Mutations in a minibinder designed against nitrilotriacetate monooxygenase component B

The target was nitrilotriacetate monooxygenase component B from an unclassified Geomicrobium.

Target sequence: MDDHLFRRAMANFTTGITVVTTENNREIHGMTANAFMSISLEPKLIAISVDHRTNMYKKITQSKRFAVNILDTSQEDISKLFANQVPGKEQFAFADFNGYPVIPEAMVQLLCTTYDEVEAGDHTIFIGEVQNMQLNDKDVEDPLVYYRGAYRSLNEKPQQ

Starting binder sequence: GPRLSEEDLEELVEILRIWAERILRAEGGNPHVYESLRALAQNFLEKMSGKPGEVDLEEVVGDMSDSVQFIVPDKEEAREIFEALEEVVRRRQ

This is the structural model for those sequences.
């Protein structure tokens, strides 16, 4: 199979954007990520895919718990912050939701305990069982979208 | 593990800048990935240049790797960047 063709094919899959958050020994870690999927209703399961080389891999392996914070279009700056593209991450004020650090007013906050870990090459898929959730659905805000390294919008194209 | 030196920081930043240029010049070059990697490099350069010896080298490389996983959608390019960053750690061992 042509590796170049495979990569080009995968790049056509548009995603939302999340910030994954966890806490170890009162230290909070957040990482912008888009490798998220829902899995099951019974039990309520989701998955995230995390490279073994990241600090988040080590943090979740240790904590066995994490939150997934789905971002809306008003939160592009938070996405850049937790992707280390702008300064100030150390001063970010997390909110507390049932003992989890979360992104304040994220469109969705999912609080997870690690249900299973599946090694997949140089990544681990962390399957999270959702223990609690909050929806901050704001009728005027679209989800933040990511395509080929760019923040994108669900808005209509201007003038045809 | 080893503490971040000024030389380590310069090398890590240079790796990110070199890969930003390579990705931009590749066929179908991606200016968004270029800008994001340049921003990552600049942020770490500014954040860390006043603090040599205060932070763990592996933690810095891990934080960069958190970001590269998201910034660089091409898995092969991301893997090569990870390997280059990790080599800086290995040389200090």

All structures and binding changes described here were predicted computationally, and none was observed in an experiment.

The Phe44→Gly form of the binder was predicted to grip the target less tightly than the starting design. Phe44, in helix 2, had rested against target Asn84, whereas glycine made no lasting contact. Both the missing ring and glycine's tendency to loosen helices may have contributed.

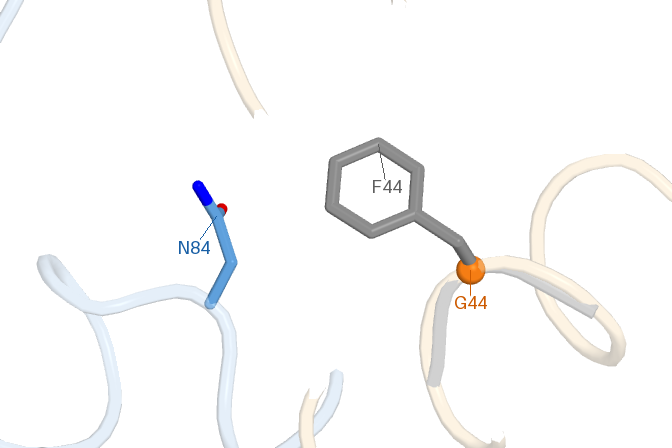
Phe44→Gly near target Asn84, with the old side chain in gray, the new one in orange and target residues in blue. Only one of the repeated predictions is pictured each time, with dashes for its possible hydrogen bonds; the discussion ignores those that don't recur across predictions.

The computed affinity of the Ser65→Ile variant came out ahead of the starting design's, making it the best design so far. Both residues, in helix 3, lay against target Arg53 and Thr54, but isoleucine probably covered their nonpolar portions better. Nearby, binder Gln69 moved its hydrogen bond from the backbone of target Asp51 to that of Thr32.

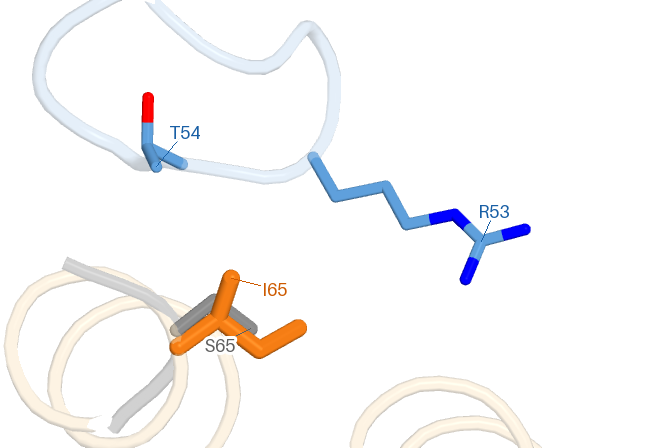
Ser65→Ile with target Arg53 and Thr54.

For the Ser36→Pro/Asp74→Pro variant, the predicted strength of binding shrank sharply, and the pair was dropped. Pro36 made closer contact with target Gln85, but Pro74, in a loop, could not keep aspartate's salt bridge to target Arg7. Binder Asn30 and Pro73 also lost hold of target Arg148. The lost charge pair, strain from proline within helix 2, or both could have been responsible.

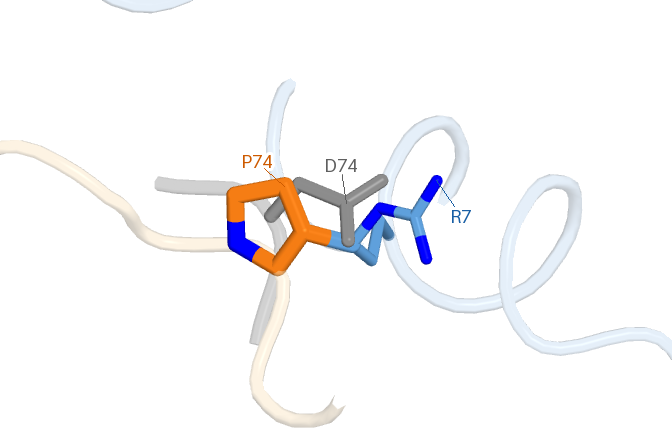
Asp74→Pro with target Arg7.

The calculation for Asp66→Glu gave essentially unaltered binding, so the best design so far stood. The longer side chain in helix 3 preserved the hydrogen bonds to target His29 and to the backbone of target Asn55 and Met56. This site apparently accommodated a carboxylate at either length.

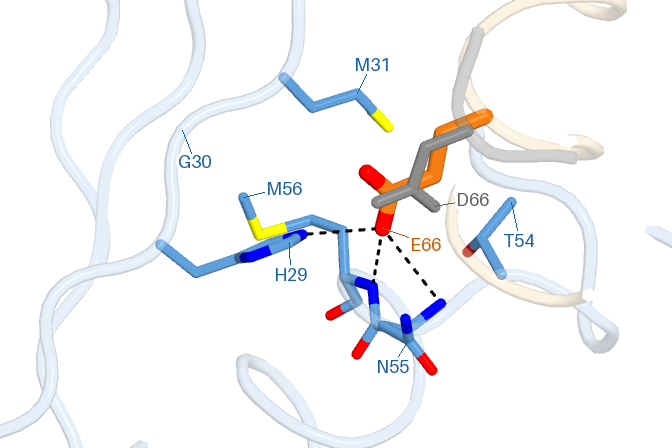
Asp66→Glu among target His29, Met31, Thr54, Asn55 and Met56.

The Glu86→Met form was modelled as gripping the target far less tightly and was discarded. Glu86, in helix 4, had formed a salt bridge with target Arg53, which neutral methionine could not replace. The candidate could not be placed reliably on the target, however, so it was unclear whether losing the charge or adding methionine mattered.

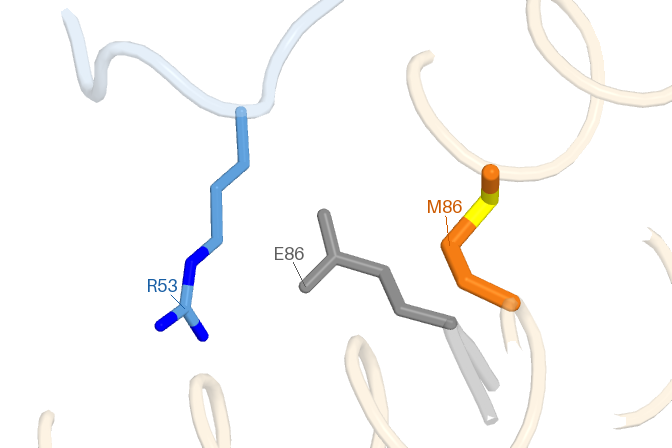
Glu86→Met, overlaid on the earlier design's pose, with target Arg53.

The predicted affinity of the Ala39→Gln/Asp66→Trp/Phe82→Asp variant fell behind that of the best design so far. Gln39 added a hydrogen bond to target Gln85. Trp66 spread across a patch including target Met31, Ala33 and Val50, but gave up the hydrogen bonds to target His29, Asn55 and Met56. Asp82 paired with target Arg53 while approaching the like charge of target Asp51. Lost hydrogen bonds and repulsion may have outweighed the gains, although no mutation was tested separately.

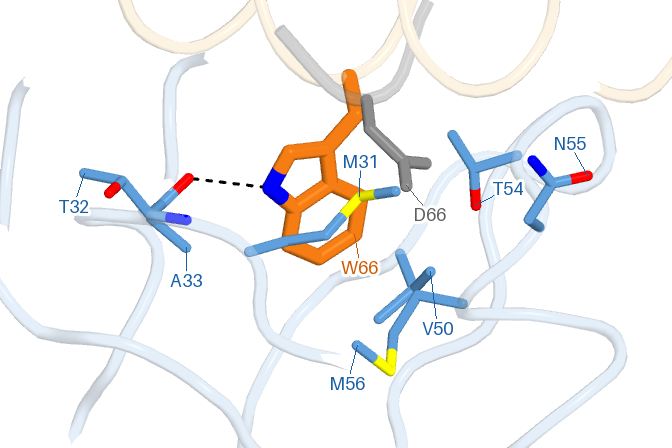
Asp66→Trp among target Met31, Thr32, Ala33, Val50, Thr54 and Met56.

For Ser36→Val/Phe70→Met, the computed strength of binding dropped steeply, and neither mutation was kept. Ser36 had only grazed target Gln85, whereas Phe70, in helix 3, had nestled among target Ile17, Thr32, Ala33, Asn34, Ala83 and Tyr146. Exchanging that ring for a flexible chain seemed the likelier cause, but there was no trustworthy model of the complex to check this against.

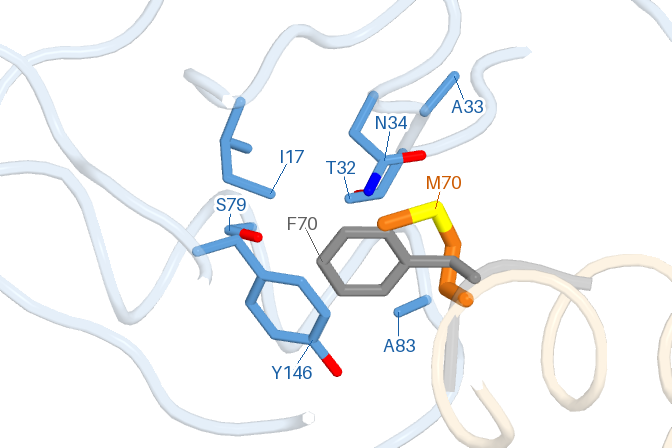
Phe70→Met among target Ile17, Thr32, Ala33, Asn34, Ala83 and Tyr146.

Modelling of Asn30→Asp/Lys47→Arg/Ile71→Tyr gave much weaker binding, and the candidate was set aside. Previously, Asn30 had hydrogen-bonded to the backbone of target Arg148, Lys47 had paired with target Glu90, and Ile71 had leaned on target Gln85. Tyrosine may have crowded the interface, but the binding geometry was too uncertain to single out any mutation.

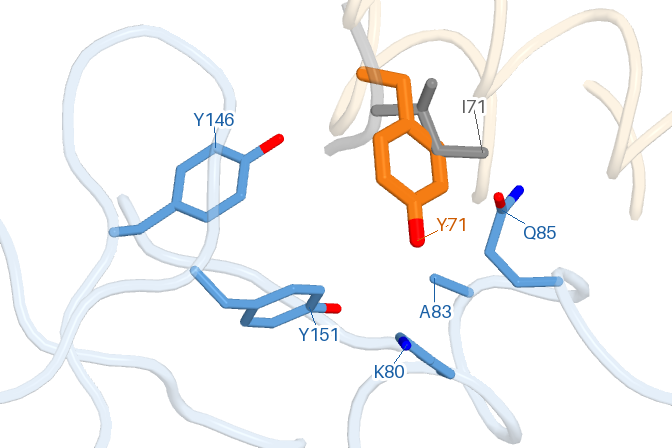
Ile71→Tyr with target Lys80, Ala83, Gln85, Tyr146 and Tyr151.

The Glu59→Tyr/Ser67→Asn/Phe70→Val form was predicted to hold the target far less tightly and was not retained. Within helix 3, Tyr59 gained packing against target Asn55, and Asn67 hydrogen-bonded to the backbone of target Ala83 and Asn84. Val70 still met target Thr32, Ala33 and Asn34, but its side chain no longer reached Ile17, Ala83 or Tyr146. An underfilled pocket was plausible, though the other mutations could have contributed.

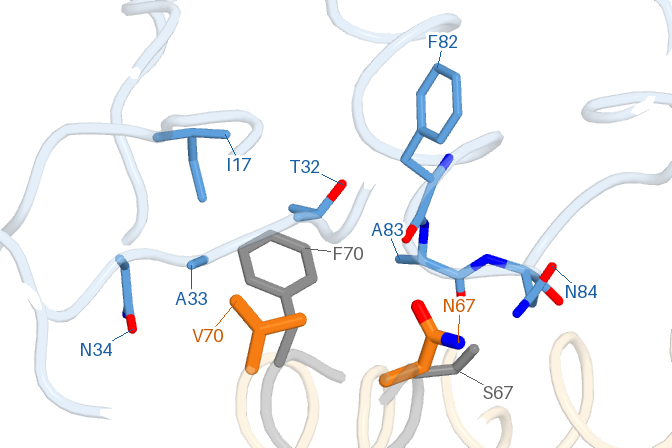
Phe70→Val and Ser67→Asn with target Ile17, Thr32, Ala33, Asn34, Ala83 and Asn84.

The modelled affinity of Glu59→Asp/Gln69→Asp came out far behind that of the best design so far. Asp59 kept its backbone hydrogen bond to target Asn55 and no longer sat close to the like charge of target Glu27. Asp69 lost glutamine's contacts with target Met31 and Thr32 and placed a negative charge beside target Asp51, which suggested that position 69 was the source of the loss.

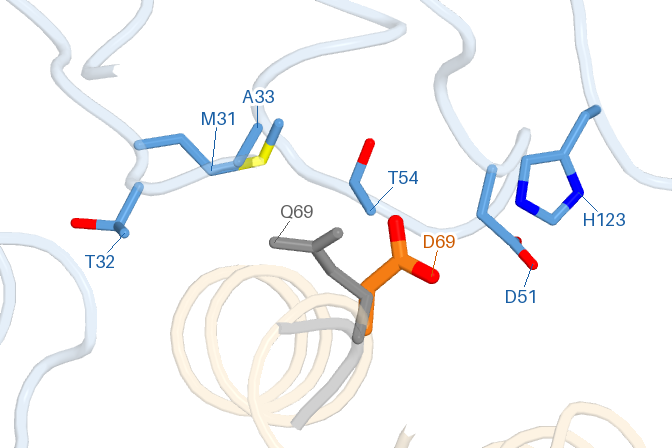
Gln69→Asp with target Met31, Thr32, Asp51 and His123.

For the Glu59→Asp/Asp66→Glu/Phe82→Ile variant, the predicted strength of binding grew, and all three mutations were carried forward. Asp59 again avoided target Glu27, Glu66 kept the carboxylate's hydrogen bonds, and Ile82, in helix 4, took over the packing against target Arg53. New salt bridges joined binder Glu58 to target Lys58 and binder Asp63 to target Lys89. Better charge matching may have helped. Because Asp66→Glu alone had been neutral, the gain presumably involved the other mutations or the combination.

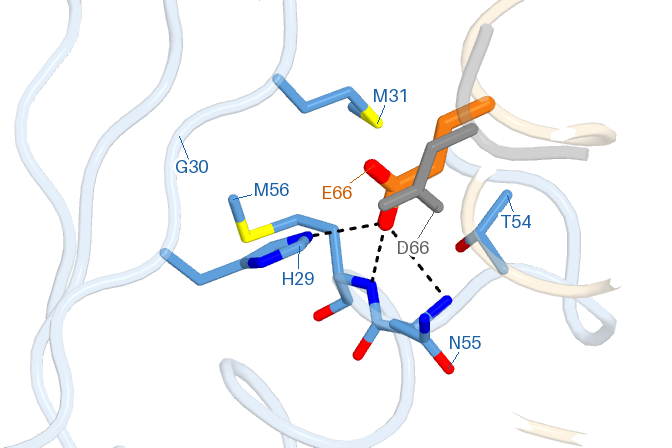
Asp66→Glu beside target His29, Gly30, Met31, Thr54, Asn55 and Met56.

Weaker binding was computed for Asp74→Lys, so aspartate stayed. Its salt bridge with target Arg7 gave way to a marginal contact between two positive residues. As a single mutation, this charge reversal gave more direct support for an acidic residue in this loop than the earlier proline candidate had.

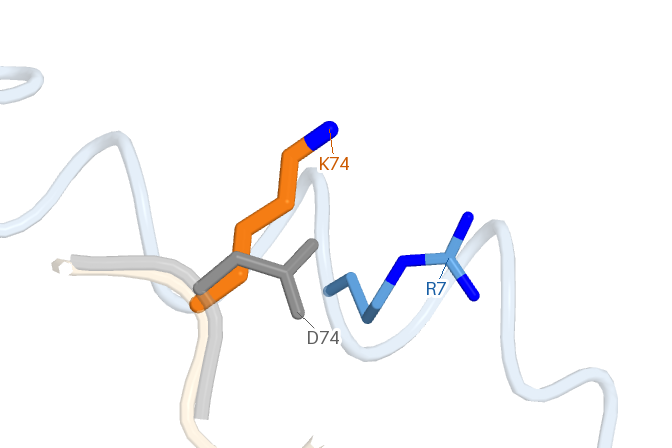
Asp74→Lys with target Arg7.

The Arg79→Lys form was expected to grip the target about as tightly as the best design so far and was not adopted. Arg79, in helix 4, had paired with target Asp122 in the starting design, but by this stage it made no persistent contact. Neither did lysine, consistent with a conservative exchange having little effect.

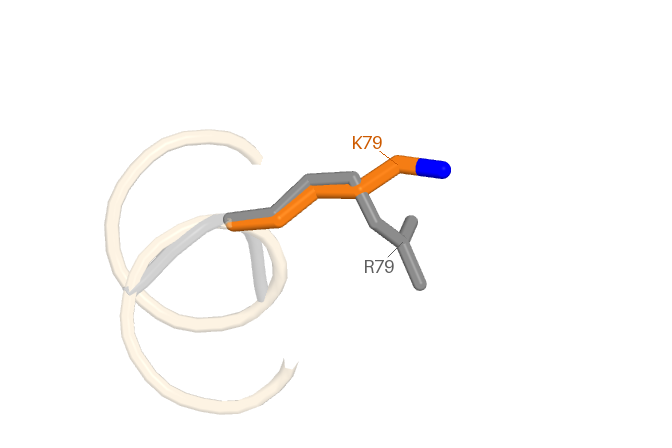
Arg79→Lys, with no target residue near enough to be drawn.

The predicted affinity of the Ser67→Gly/Glu86→Ala variant came out ahead, and it became the best design so far. Gly67 gave up serine's hydrogen bonds to target Ala83 and Asn84, and Ala86 gave up the salt bridge to target Arg53. These losses did not explain the gain, though a smaller residue may have let helix 3 settle differently: the backbone of binder Asp63 regained a hydrogen bond to target Asn84, as did binder Gln69 to target Thr32. The salt bridge was evidently dispensable here, making its loss a doubtful explanation for the Glu86→Met result.

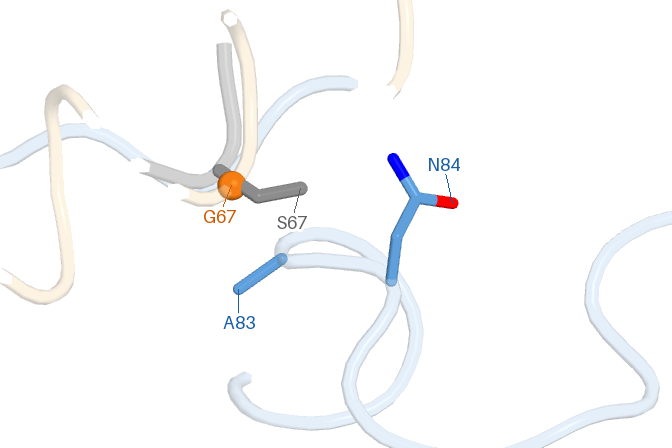
Ser67→Gly with target Ala83 and Asn84.

For Ala39→Val/Ile65→Trp, the computed strength of binding shrank greatly, and the pair was rejected. Val39 reached target Val86 in addition to Gln85, while binder Asn43 lost both its packing and its hydrogen bond with Val86. Trp65 touched target Arg53 and Thr54, as isoleucine had. Added bulk at either position may have displaced neighboring contacts.

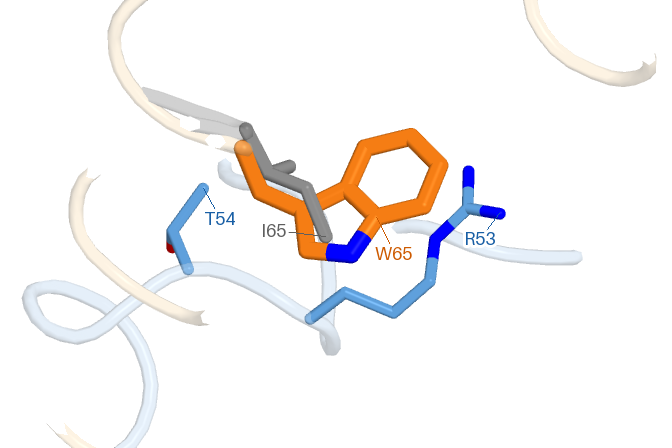
Ile65→Trp with target Arg53 and Thr54.

The calculation for Val33→Pro/Phe70→His gave far weaker binding, and neither mutation was kept. Position 33 only brushed the target with either residue. His70 hydrogen-bonded to the backbone of target Thr32, but phenylalanine's broad packing dwindled to target Ala33 alone. In helix 2, binder Leu40 and Phe44 parted from target Asn84. A polar ring may have suited the pocket poorly, and proline may have disturbed helix 2.

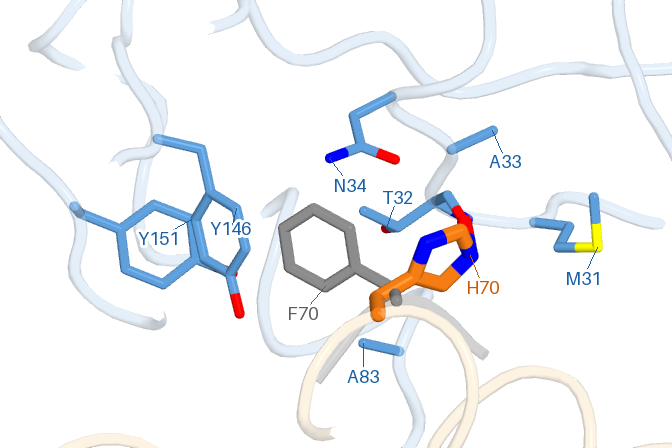
Phe70→His among target Thr32, Ala33, Asn34, Tyr146 and Tyr151.

The best design overall carried Glu59→Asp/Ser65→Ile/Asp66→Glu/Ser67→Gly/Phe82→Ile/Glu86→Ala. It was predicted to bind far more strongly than the starting design, with a confidently modelled interface.

Final binder sequence: GPRLSEEDLEELVEILRIWAERILRAEGGNPHVYESLRALAQNFLEKMSGKPGEVDLEDVVGDMIEGVQFIVPDKEEAREIIEALAEVVRRRQ

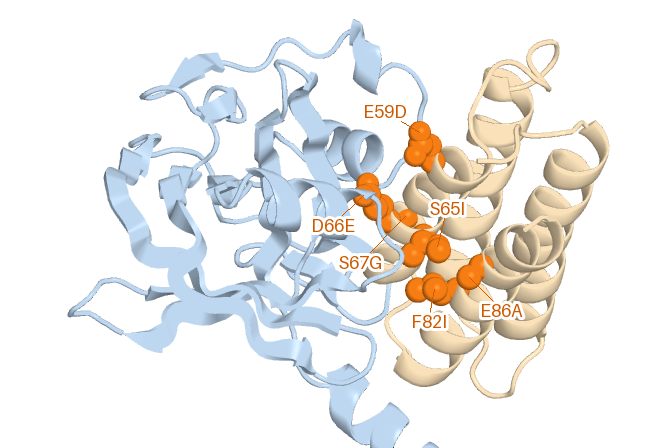
The final complex, with the target in pale blue, the binder in pale orange and side chains that differ from the start as orange spheres.

Taken together, the predictions favored an interface centered on binder helix 3. They favored phenylalanine at position 70, in the pocket lined by target Ile17, Thr32, Ala33, Asn34, Tyr146 and Tyr151, although its replacements always came with other mutations. They also favored isoleucine at 65 against target Arg53 and Thr54, either acidic residue at 66 for target His29 and the Asn55–Met56 backbone, and neutral glutamine at 69. Support came from an acidic residue at 74 opposite target Arg7, and from helix 2, where binder Asn43 and Phe44 met the target's Asn84–Val86 loop. Asp59 with Glu66 and Ile82, and Gly67 with Ala86, were favored as sets.

The predictions argued against like charges near target Arg7 or Asp51 and against removing the binder's phenyl rings at 44 or 70. Methionine at 86 was strongly disfavored for unclear reasons. Proline in helix 2 and extra bulk at binder positions 39, 65, 66 or 71 also appeared best avoided, though that evidence came only from combined mutations.